# Fitting a minibinder to an aromatic loop of nitrogen regulatory protein P-II

A protein loop rich in aromatic and aliphatic side chains poses a double problem. A binder must cover those nonpolar groups while accommodating the backbone amides and charged residues around them. The bacterial nitrogen regulatory protein P-II presented such a site to a 65-residue minibinder. Every structure and every judgment about binding here came from computation rather than experiment.

Target sequence: MQHTPHTLITVIVNQGMAEEVMEAARSVGATGGTIVPARGTAKEEDVKFFGYPLVPEKDMLLILSGSDQTGRILEAINNLPILSKPGIGIVFCVDVERFMVFGAPQNNIF

Starting binder sequence: GPKIENERPLSPEEIEEYKRLVKEKVTPDFDESIVVVEAWVANYMGDTVVGFKTESGEMLQYIIN

Predicted complex (target, then binder):
Amino acid sequence: MQHTPHTLITVIVNQGMAEEVMEAARSVGATGGTIVPARGTAKEEDVKFFGYPLVPEKDMLLILSGSDQTGRILEAINNLPILSKPGIGIVFCVDVERFMVFGAPQNNIF
Amino acid sequence: GPKIENERPLSPEEIEEYKRLVKEKVTPDFDESIVVVEAWVANYMGDTVVGFKTESGEMLQYIIN
């Protein structure tokens, strides 16, 4: 019996933008996500703000989805106007080897 | 490429105003009780950027759009 493959979609954006990203993902079937506060490291090419590299506080949004939904979710995210500016953020995906929900009767995902 | 524009320091009153603005527009978890020793604001690609230098020396920066 085949297990449904899952993908971890990771979105890194400026703090305050992750909720709108999650809303777009939810509109096409994502069930939820986790926001983790983050900070980028300075790069040599970063523009300076009062002598400091401009490195705003970030959100890292983690979305676990069925792999058959990943393309739709990425498309919904990519279409957001707030993400059209250069340097605003990144998204990447990682295949999930195993996945389990604690305390749930649907533990057949293994 | 895009440049920082209209850079200026914030007055003590403006520091408190921008703390409130970050809590309202960026993250409700922002701790307005942090002690900020210097702060600055500028424009970048049509957004406001604010930076707070805390008494511990940490530099916190937020994009407000």

In the starting model, the binder's three-stranded sheet lay against the target loop bearing Phe49, Phe50, Tyr52 and Leu54, with salt bridges to target Arg39 and Lys85. Each design made one swap in the template, meaning the best binder so far, and was compared with it.

## Design 1: p.Trp40Lys

Replacing Trp40 with lysine in the binder's first strand gave a better predicted binder. The tryptophan had rested against target Phe49, Phe50 and Tyr52, whereas lysine kept only the phenylalanines. Binder Glu38 and Lys53 took over from Glu7 in packing against target Phe50, and binder Val26 gained a backbone hydrogen bond with target Gly16. Lysine's slender hydrocarbon stem may have covered the rings while letting its neighbours approach. This design became the template.

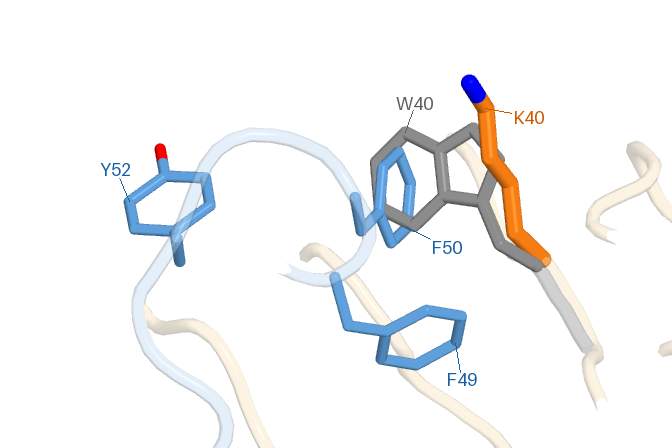
The p.Trp40Lys swap, with the old side chain in gray, the new one in orange, and target Phe49, Phe50 and Tyr52 in blue. Here and below, any dashes link polar atoms that lie close in one sampled model; the text counts only contacts that most of the models share.

## Design 2: p.Glu7Asp

Shortening binder loop residue Glu7 to aspartate was predicted to be strongly deleterious. Glutamate had touched target Phe49 and hydrogen-bonded to the backbone of Phe50, but the variant could not be placed reliably on the target. Since the charge was unchanged, lost reach was the likely cause.

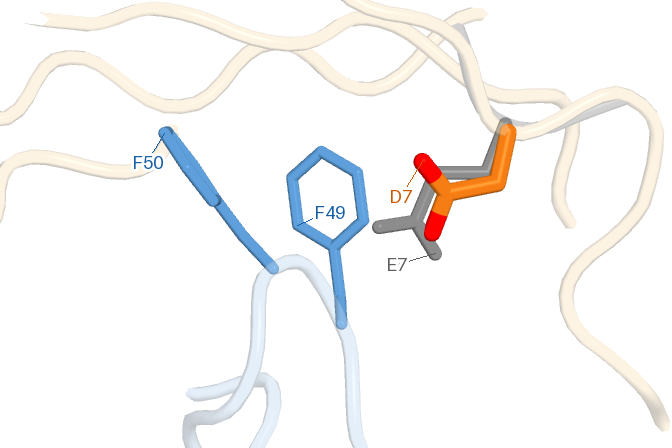
The p.Glu7Asp variant overlaid on the template's pose, beside target Phe49 and Phe50.

## Design 3: p.Ala39Ile

Isoleucine in place of Ala39, in the first strand, made a much poorer predicted binder. Alanine had only grazed target Phe50, and no dependable complex emerged after the swap. So marginal a contact explained little, although the position may have lacked room for a larger residue.

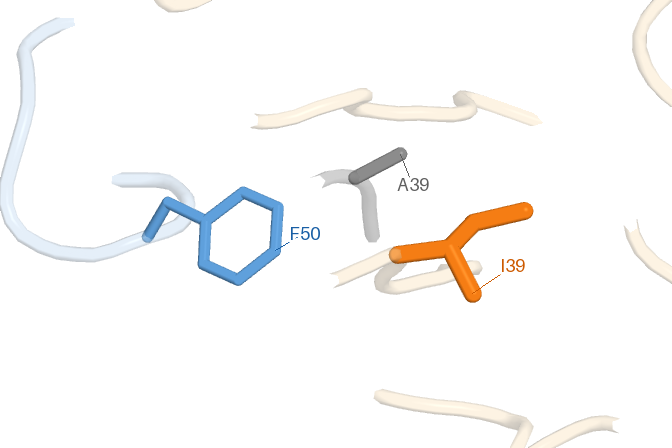
The p.Ala39Ile swap near target Phe50.

## Design 4: p.Asp47Tyr

Exchanging Asp47 of the binder's second strand for tyrosine was predicted to be highly deleterious. A salt bridge to target Lys85 gave way to packing against Lys85 and Ile88. Binder Met45 also lost its backbone hydrogen bond to that lysine, while binder Thr27 and Val49 parted from target Gln15 and Leu54, respectively. New contacts, including hydrogen bonds from binder Asn65 to target Asn14 and Gln15, apparently could not make up for the charge pair and the other losses.

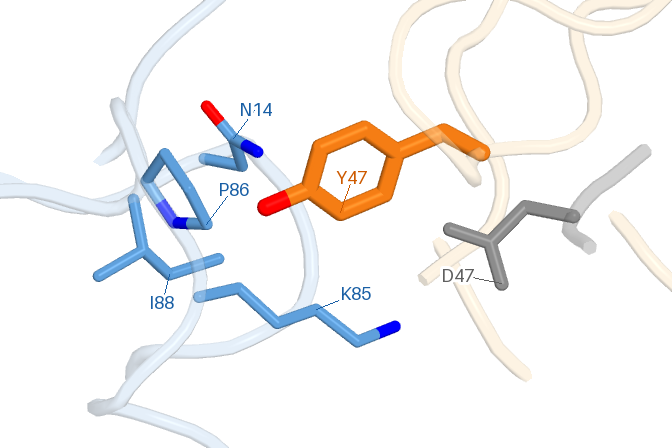
The p.Asp47Tyr swap with target Asn14, Lys85, Pro86 and Ile88.

## Design 5: p.Leu60Phe

Phenylalanine in place of Leu60, in the binder's third strand, was predicted to be beneficial. Leucine had scarcely reached target Arg39 and Glu57, whereas the ring settled against Arg39. A flat aromatic face suits arginine's planar, charged group, which may have outweighed the loss of the binder's Glu58 salt bridge to Arg39 and its Val26 hydrogen bond to target Gly16. The swap joined Lys40 in the template.

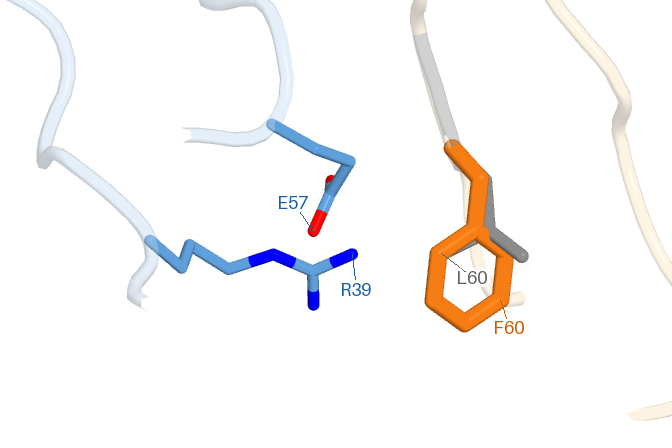
The p.Leu60Phe swap beside target Arg39 and Glu57.

## Design 6: p.Gly51Met

A far poorer predicted binder resulted when methionine replaced Gly51 in the second strand. Glycine had lain just within reach of target Phe49 and Phe50. Methionine pressed against target Phe49 and Tyr52, while binder Lys53 lost contact with Tyr52. The space above glycine may have been useful in itself, allowing the target's rings to sit close to the sheet.

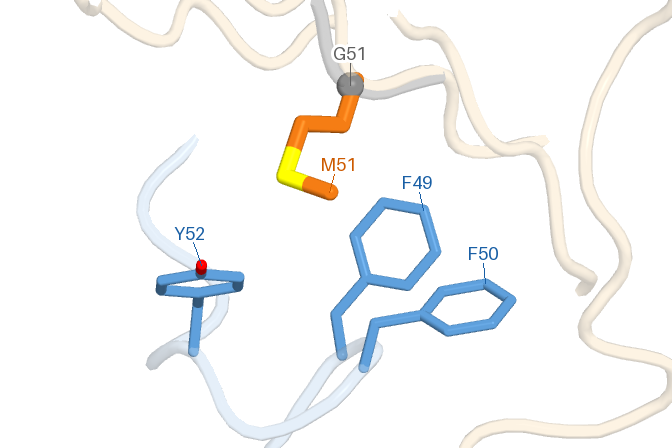
The p.Gly51Met swap with target Phe49, Phe50 and Tyr52.

## Design 7: p.Ala42Glu

Changing Ala42 to glutamate in the binder's first strand was predicted to be severely deleterious. The alanine methyl group had met target Phe49, and the variant had no trustworthy bound model. A longer, charged side chain was probably ill suited to a close fit against a nonpolar ring.

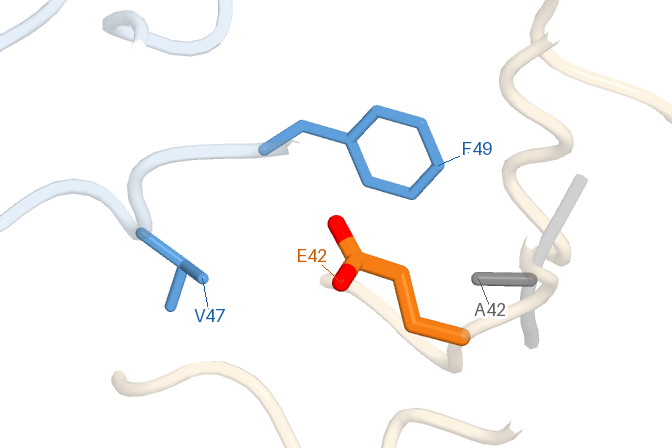
The p.Ala42Glu swap near target Val47 and Phe49.

## Design 8: p.Ala39Tyr

With tyrosine replacing Ala39 in the first strand, the design was a much poorer predicted binder. Despite its size, tyrosine only brushed target Phe50, as alanine had. Binder Phe60 lost its packing with target Arg39, and binder Gln61 shifted its packing from target Val55 to Phe49. Together with the isoleucine result, this suggested that bulk here disturbed the interface indirectly.

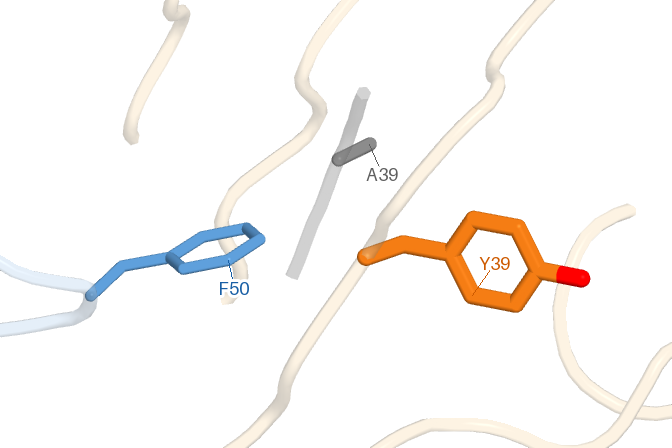
The p.Ala39Tyr swap near target Phe50.

## Design 9: p.Gln61Lys

The swap of Gln61 for lysine in the binder's third strand was predicted to be strongly deleterious. Glutamine had hydrogen-bonded to the backbone of target Pro53 and Val55, lain against Leu54 and Val55, and paired its own backbone with that of target Glu57. The variant gave no credible bound arrangement, perhaps because it brought a full charge into largely nonpolar surroundings.

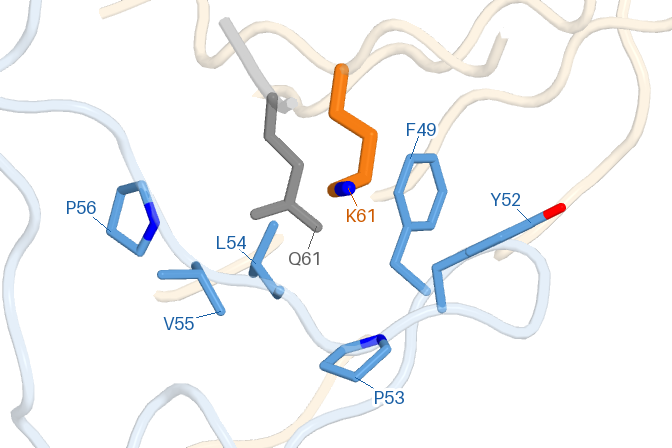
The p.Gln61Lys swap with target Phe49 and Tyr52 through Pro56.

## Design 10: p.Phe52Trp

Enlarging Phe52 to tryptophan in the second strand produced a far poorer predicted binder. This binder phenylalanine had made no persistent contact with the target, and the variant's placement was uncertain. The contacts did not explain the result, though disturbed packing within the binder was one possibility.

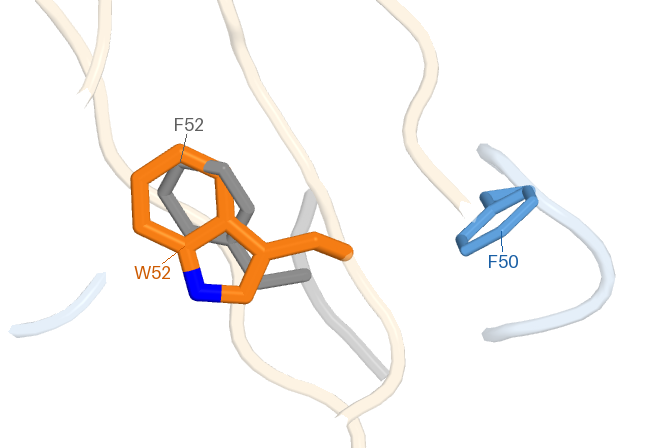
The p.Phe52Trp swap, shown with target Phe50.

## Design 11: p.Val26Ser

Serine in place of Val26, in the binder's helix, was predicted to be highly deleterious. Valine had leaned against target Gln15, outside the aromatic loop, and with serine the complex could not be modelled with confidence. The smaller, polar residue may have removed support for that contact or for the helix itself.

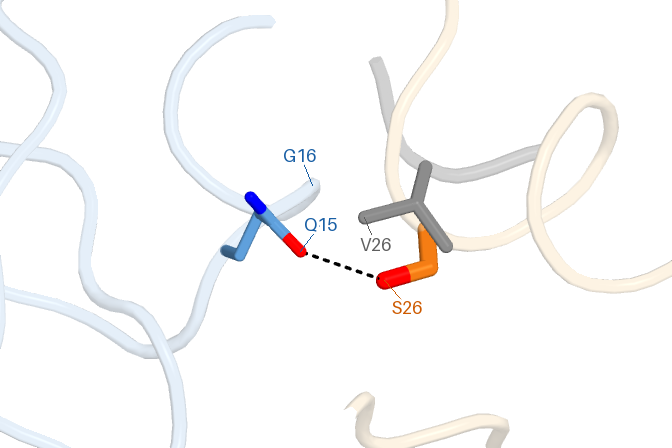
The p.Val26Ser swap beside target Gln15 and Gly16.

## Design 12: p.Tyr44Phe

Converting Tyr44 to phenylalanine in the first strand yielded a much poorer predicted binder. The ring still met target Val47 and Leu54, but binder Met45, Val49 and Phe60 lost their packing with target Lys85, Leu54 and Arg39, respectively. The missing hydroxyl had shown no hydrogen bond to the target, so its role remained unclear; it may have helped to orient the sheet.

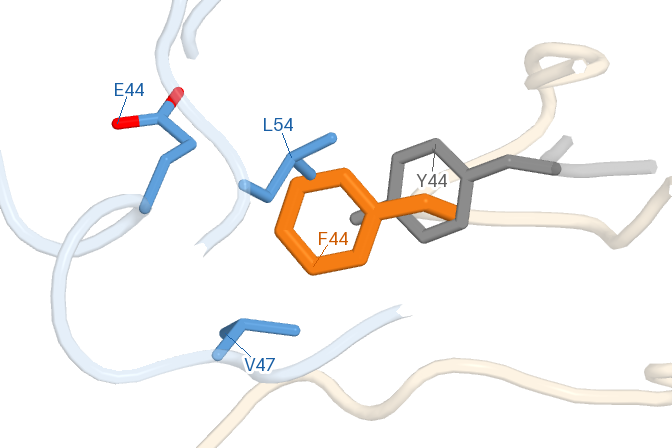
The p.Tyr44Phe swap with target Glu44, Val47 and Leu54.

## Design 13: p.Val49Phe

Substituting phenylalanine for Val49 in the binder's second strand was predicted to be severely deleterious. Valine had fitted against target Phe49 and Leu54, whereas the variant found no convincing position. The new residue was also nonpolar, which pointed to size or shape as the difficulty.

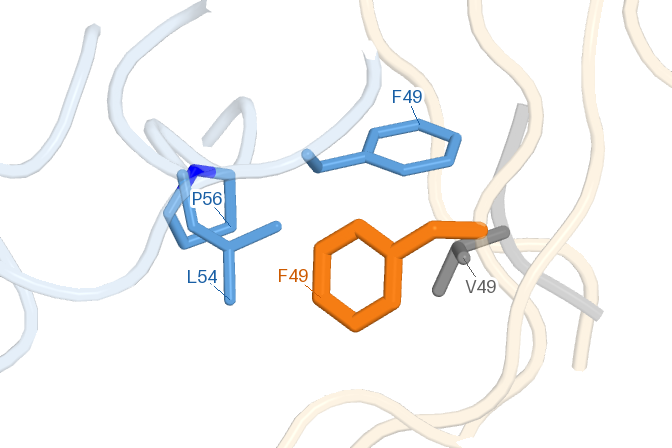
The p.Val49Phe swap with target Phe49, Leu54 and Pro56.

## Design 14: p.Phe60Met

Methionine in place of Phe60, in the third strand, gave a poorer predicted binder. Packing against target Arg39 disappeared, leaving only a glancing contact with target Glu57. Methionine thus resembled the original leucine, supporting the inference that an aromatic face mattered more here than hydrophobicity alone.

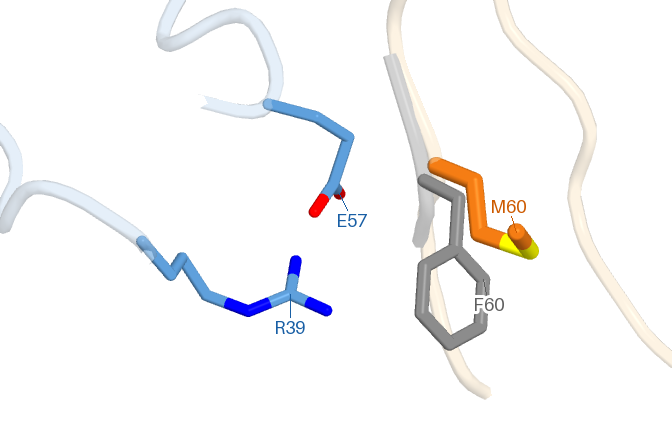
The p.Phe60Met swap beside target Arg39 and Glu57.

## Design 15: p.Val49Asn

The design carrying asparagine instead of Val49 in the second strand was a far poorer predicted binder. Valine's contacts with target Phe49 and Leu54 had been nonpolar, and no reliable complex was obtained with the similarly sized amide. Considered alongside the phenylalanine swap, this implied a need for a side chain both compact and hydrophobic.

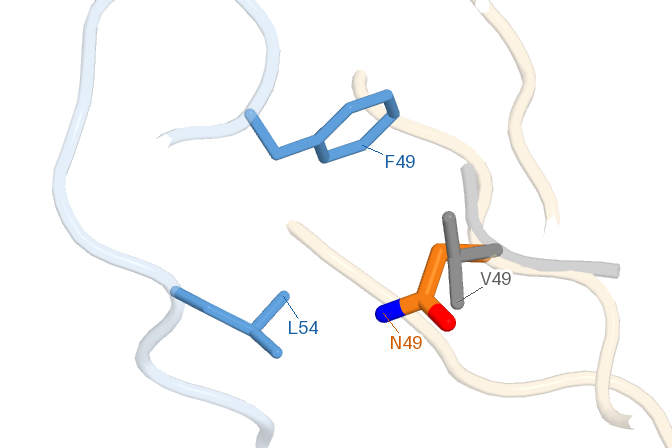
The p.Val49Asn swap near target Phe49 and Leu54.

## Design 16: p.Lys40Tyr

Replacing Lys40 with tyrosine in the binder's first strand was predicted to be deleterious. Both side chains touched target Phe49 and Phe50. With tyrosine, binder Glu7, Glu58 and Met59 regained starting contacts with target Phe50, Arg39 and Phe49, respectively. However, binder Glu38 and Lys53 withdrew from target Phe50, and Lys53 also left target Tyr52. The pattern recalled tryptophan, suggesting that a ring here kept those neighbours from the loop.

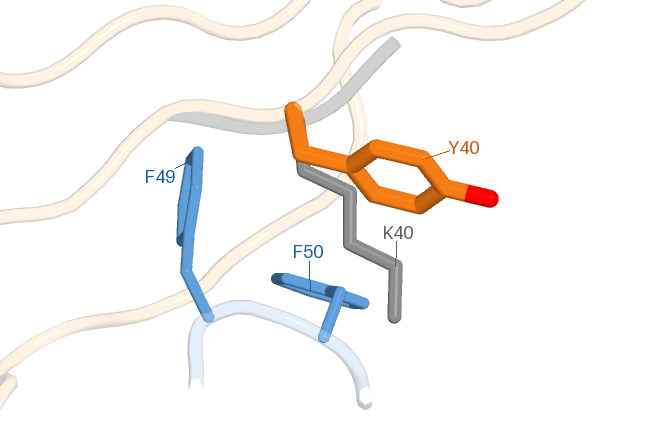
The p.Lys40Tyr swap beside target Phe49 and Phe50.

## Design 17: p.Glu38Ile

A much poorer predicted binder followed from changing Glu38 to isoleucine in the first strand. Glutamate had lain along target Phe50, but the variant's binding mode was unresolved. Added hydrophobicity did not help, possibly because the contact depended on glutamate's unbranched stem or on its charge near binder Lys40 and Lys53.

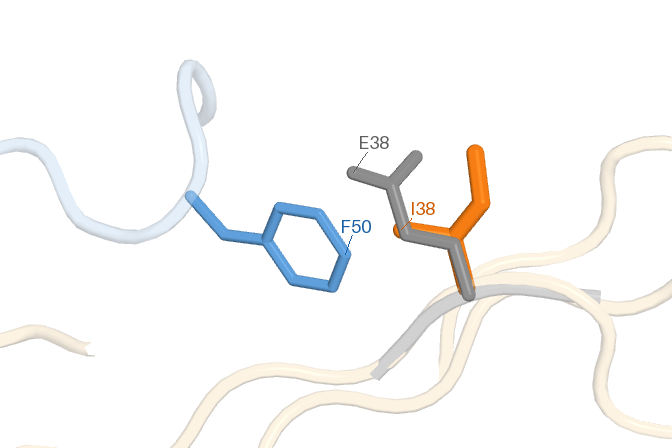
The p.Glu38Ile variant overlaid on the template's pose, beside target Phe50.

## Design 18: p.Gln61Phe

Exchanging Gln61 for phenylalanine in the third strand gave a better predicted binder. The side-chain hydrogen bonds to target Pro53 and Val55 were lost, but the ring reached target Phe49, Phe50 and Tyr52 while retaining contact with Leu54 and Val55. The backbone hydrogen bond with target Glu57 survived. Elsewhere, binder Glu58 recovered its salt bridge to target Arg39 and binder Phe60 met target Glu57, although binder Val49 lost target Leu54. Unlike lysine, phenylalanine could join the nonpolar cluster without burying a charge, which probably repaid the lost hydrogen bonds. The swap was kept.

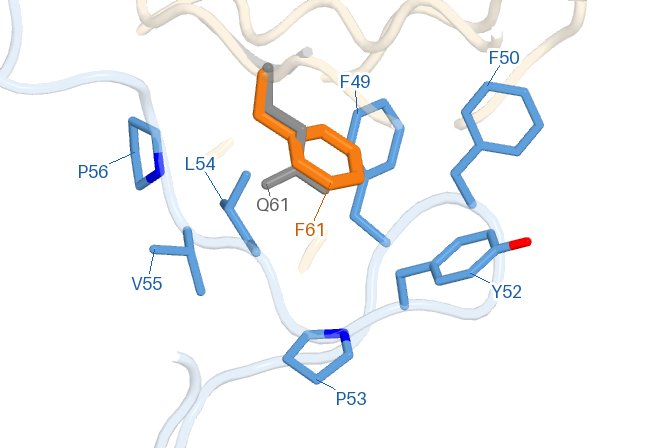
The p.Gln61Phe swap with target Phe49, Phe50 and Tyr52 through Pro56.

## The combination of p.Trp40Lys, p.Leu60Phe and p.Gln61Phe

Design 18, carrying these three swaps, was the best overall. It was a far better predicted binder than the starting design, and its interface was modelled with confidence.

Final binder sequence: GPKIENERPLSPEEIEEYKRLVKEKVTPDFDESIVVVEAKVANYMGDTVVGFKTESGEMFFYIIN

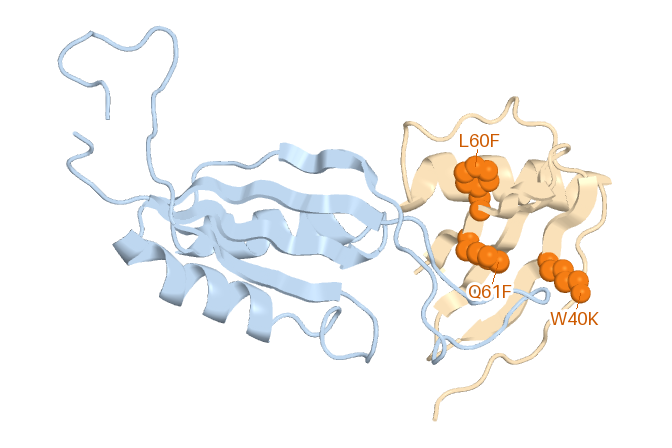
The whole final complex, with the target in pale blue, the binder in pale orange, and the changed side chains Lys40, Phe60 and Phe61 as orange spheres.

The predictions favored a binder that fitted closely around target Phe49, Phe50, Tyr52 and Leu54. On the binder, this meant an aromatic ring at position 61, compact nonpolar residues at 42 and 49, glycine at 51 and tyrosine at 44. The long, flexible side chains of binder Glu7, Glu38 and Lys40 lined the target's rings, with Glu7 also reaching the loop backbone. Beyond this patch, the models favored phenylalanine at 60 against target Arg39, aspartate at 47 opposite target Lys85, and valine at 26 against target Gln15.

The changes to avoid, according to the same predictions, were extra bulk at binder positions 39, 49, 51 and 52, an aromatic ring at 40, charged residues at 42 and 61, and polar replacements for the valines at 26 and 49. Even removing a methylene from Glu7 or the hydroxyl from Tyr44 carried a large predicted cost.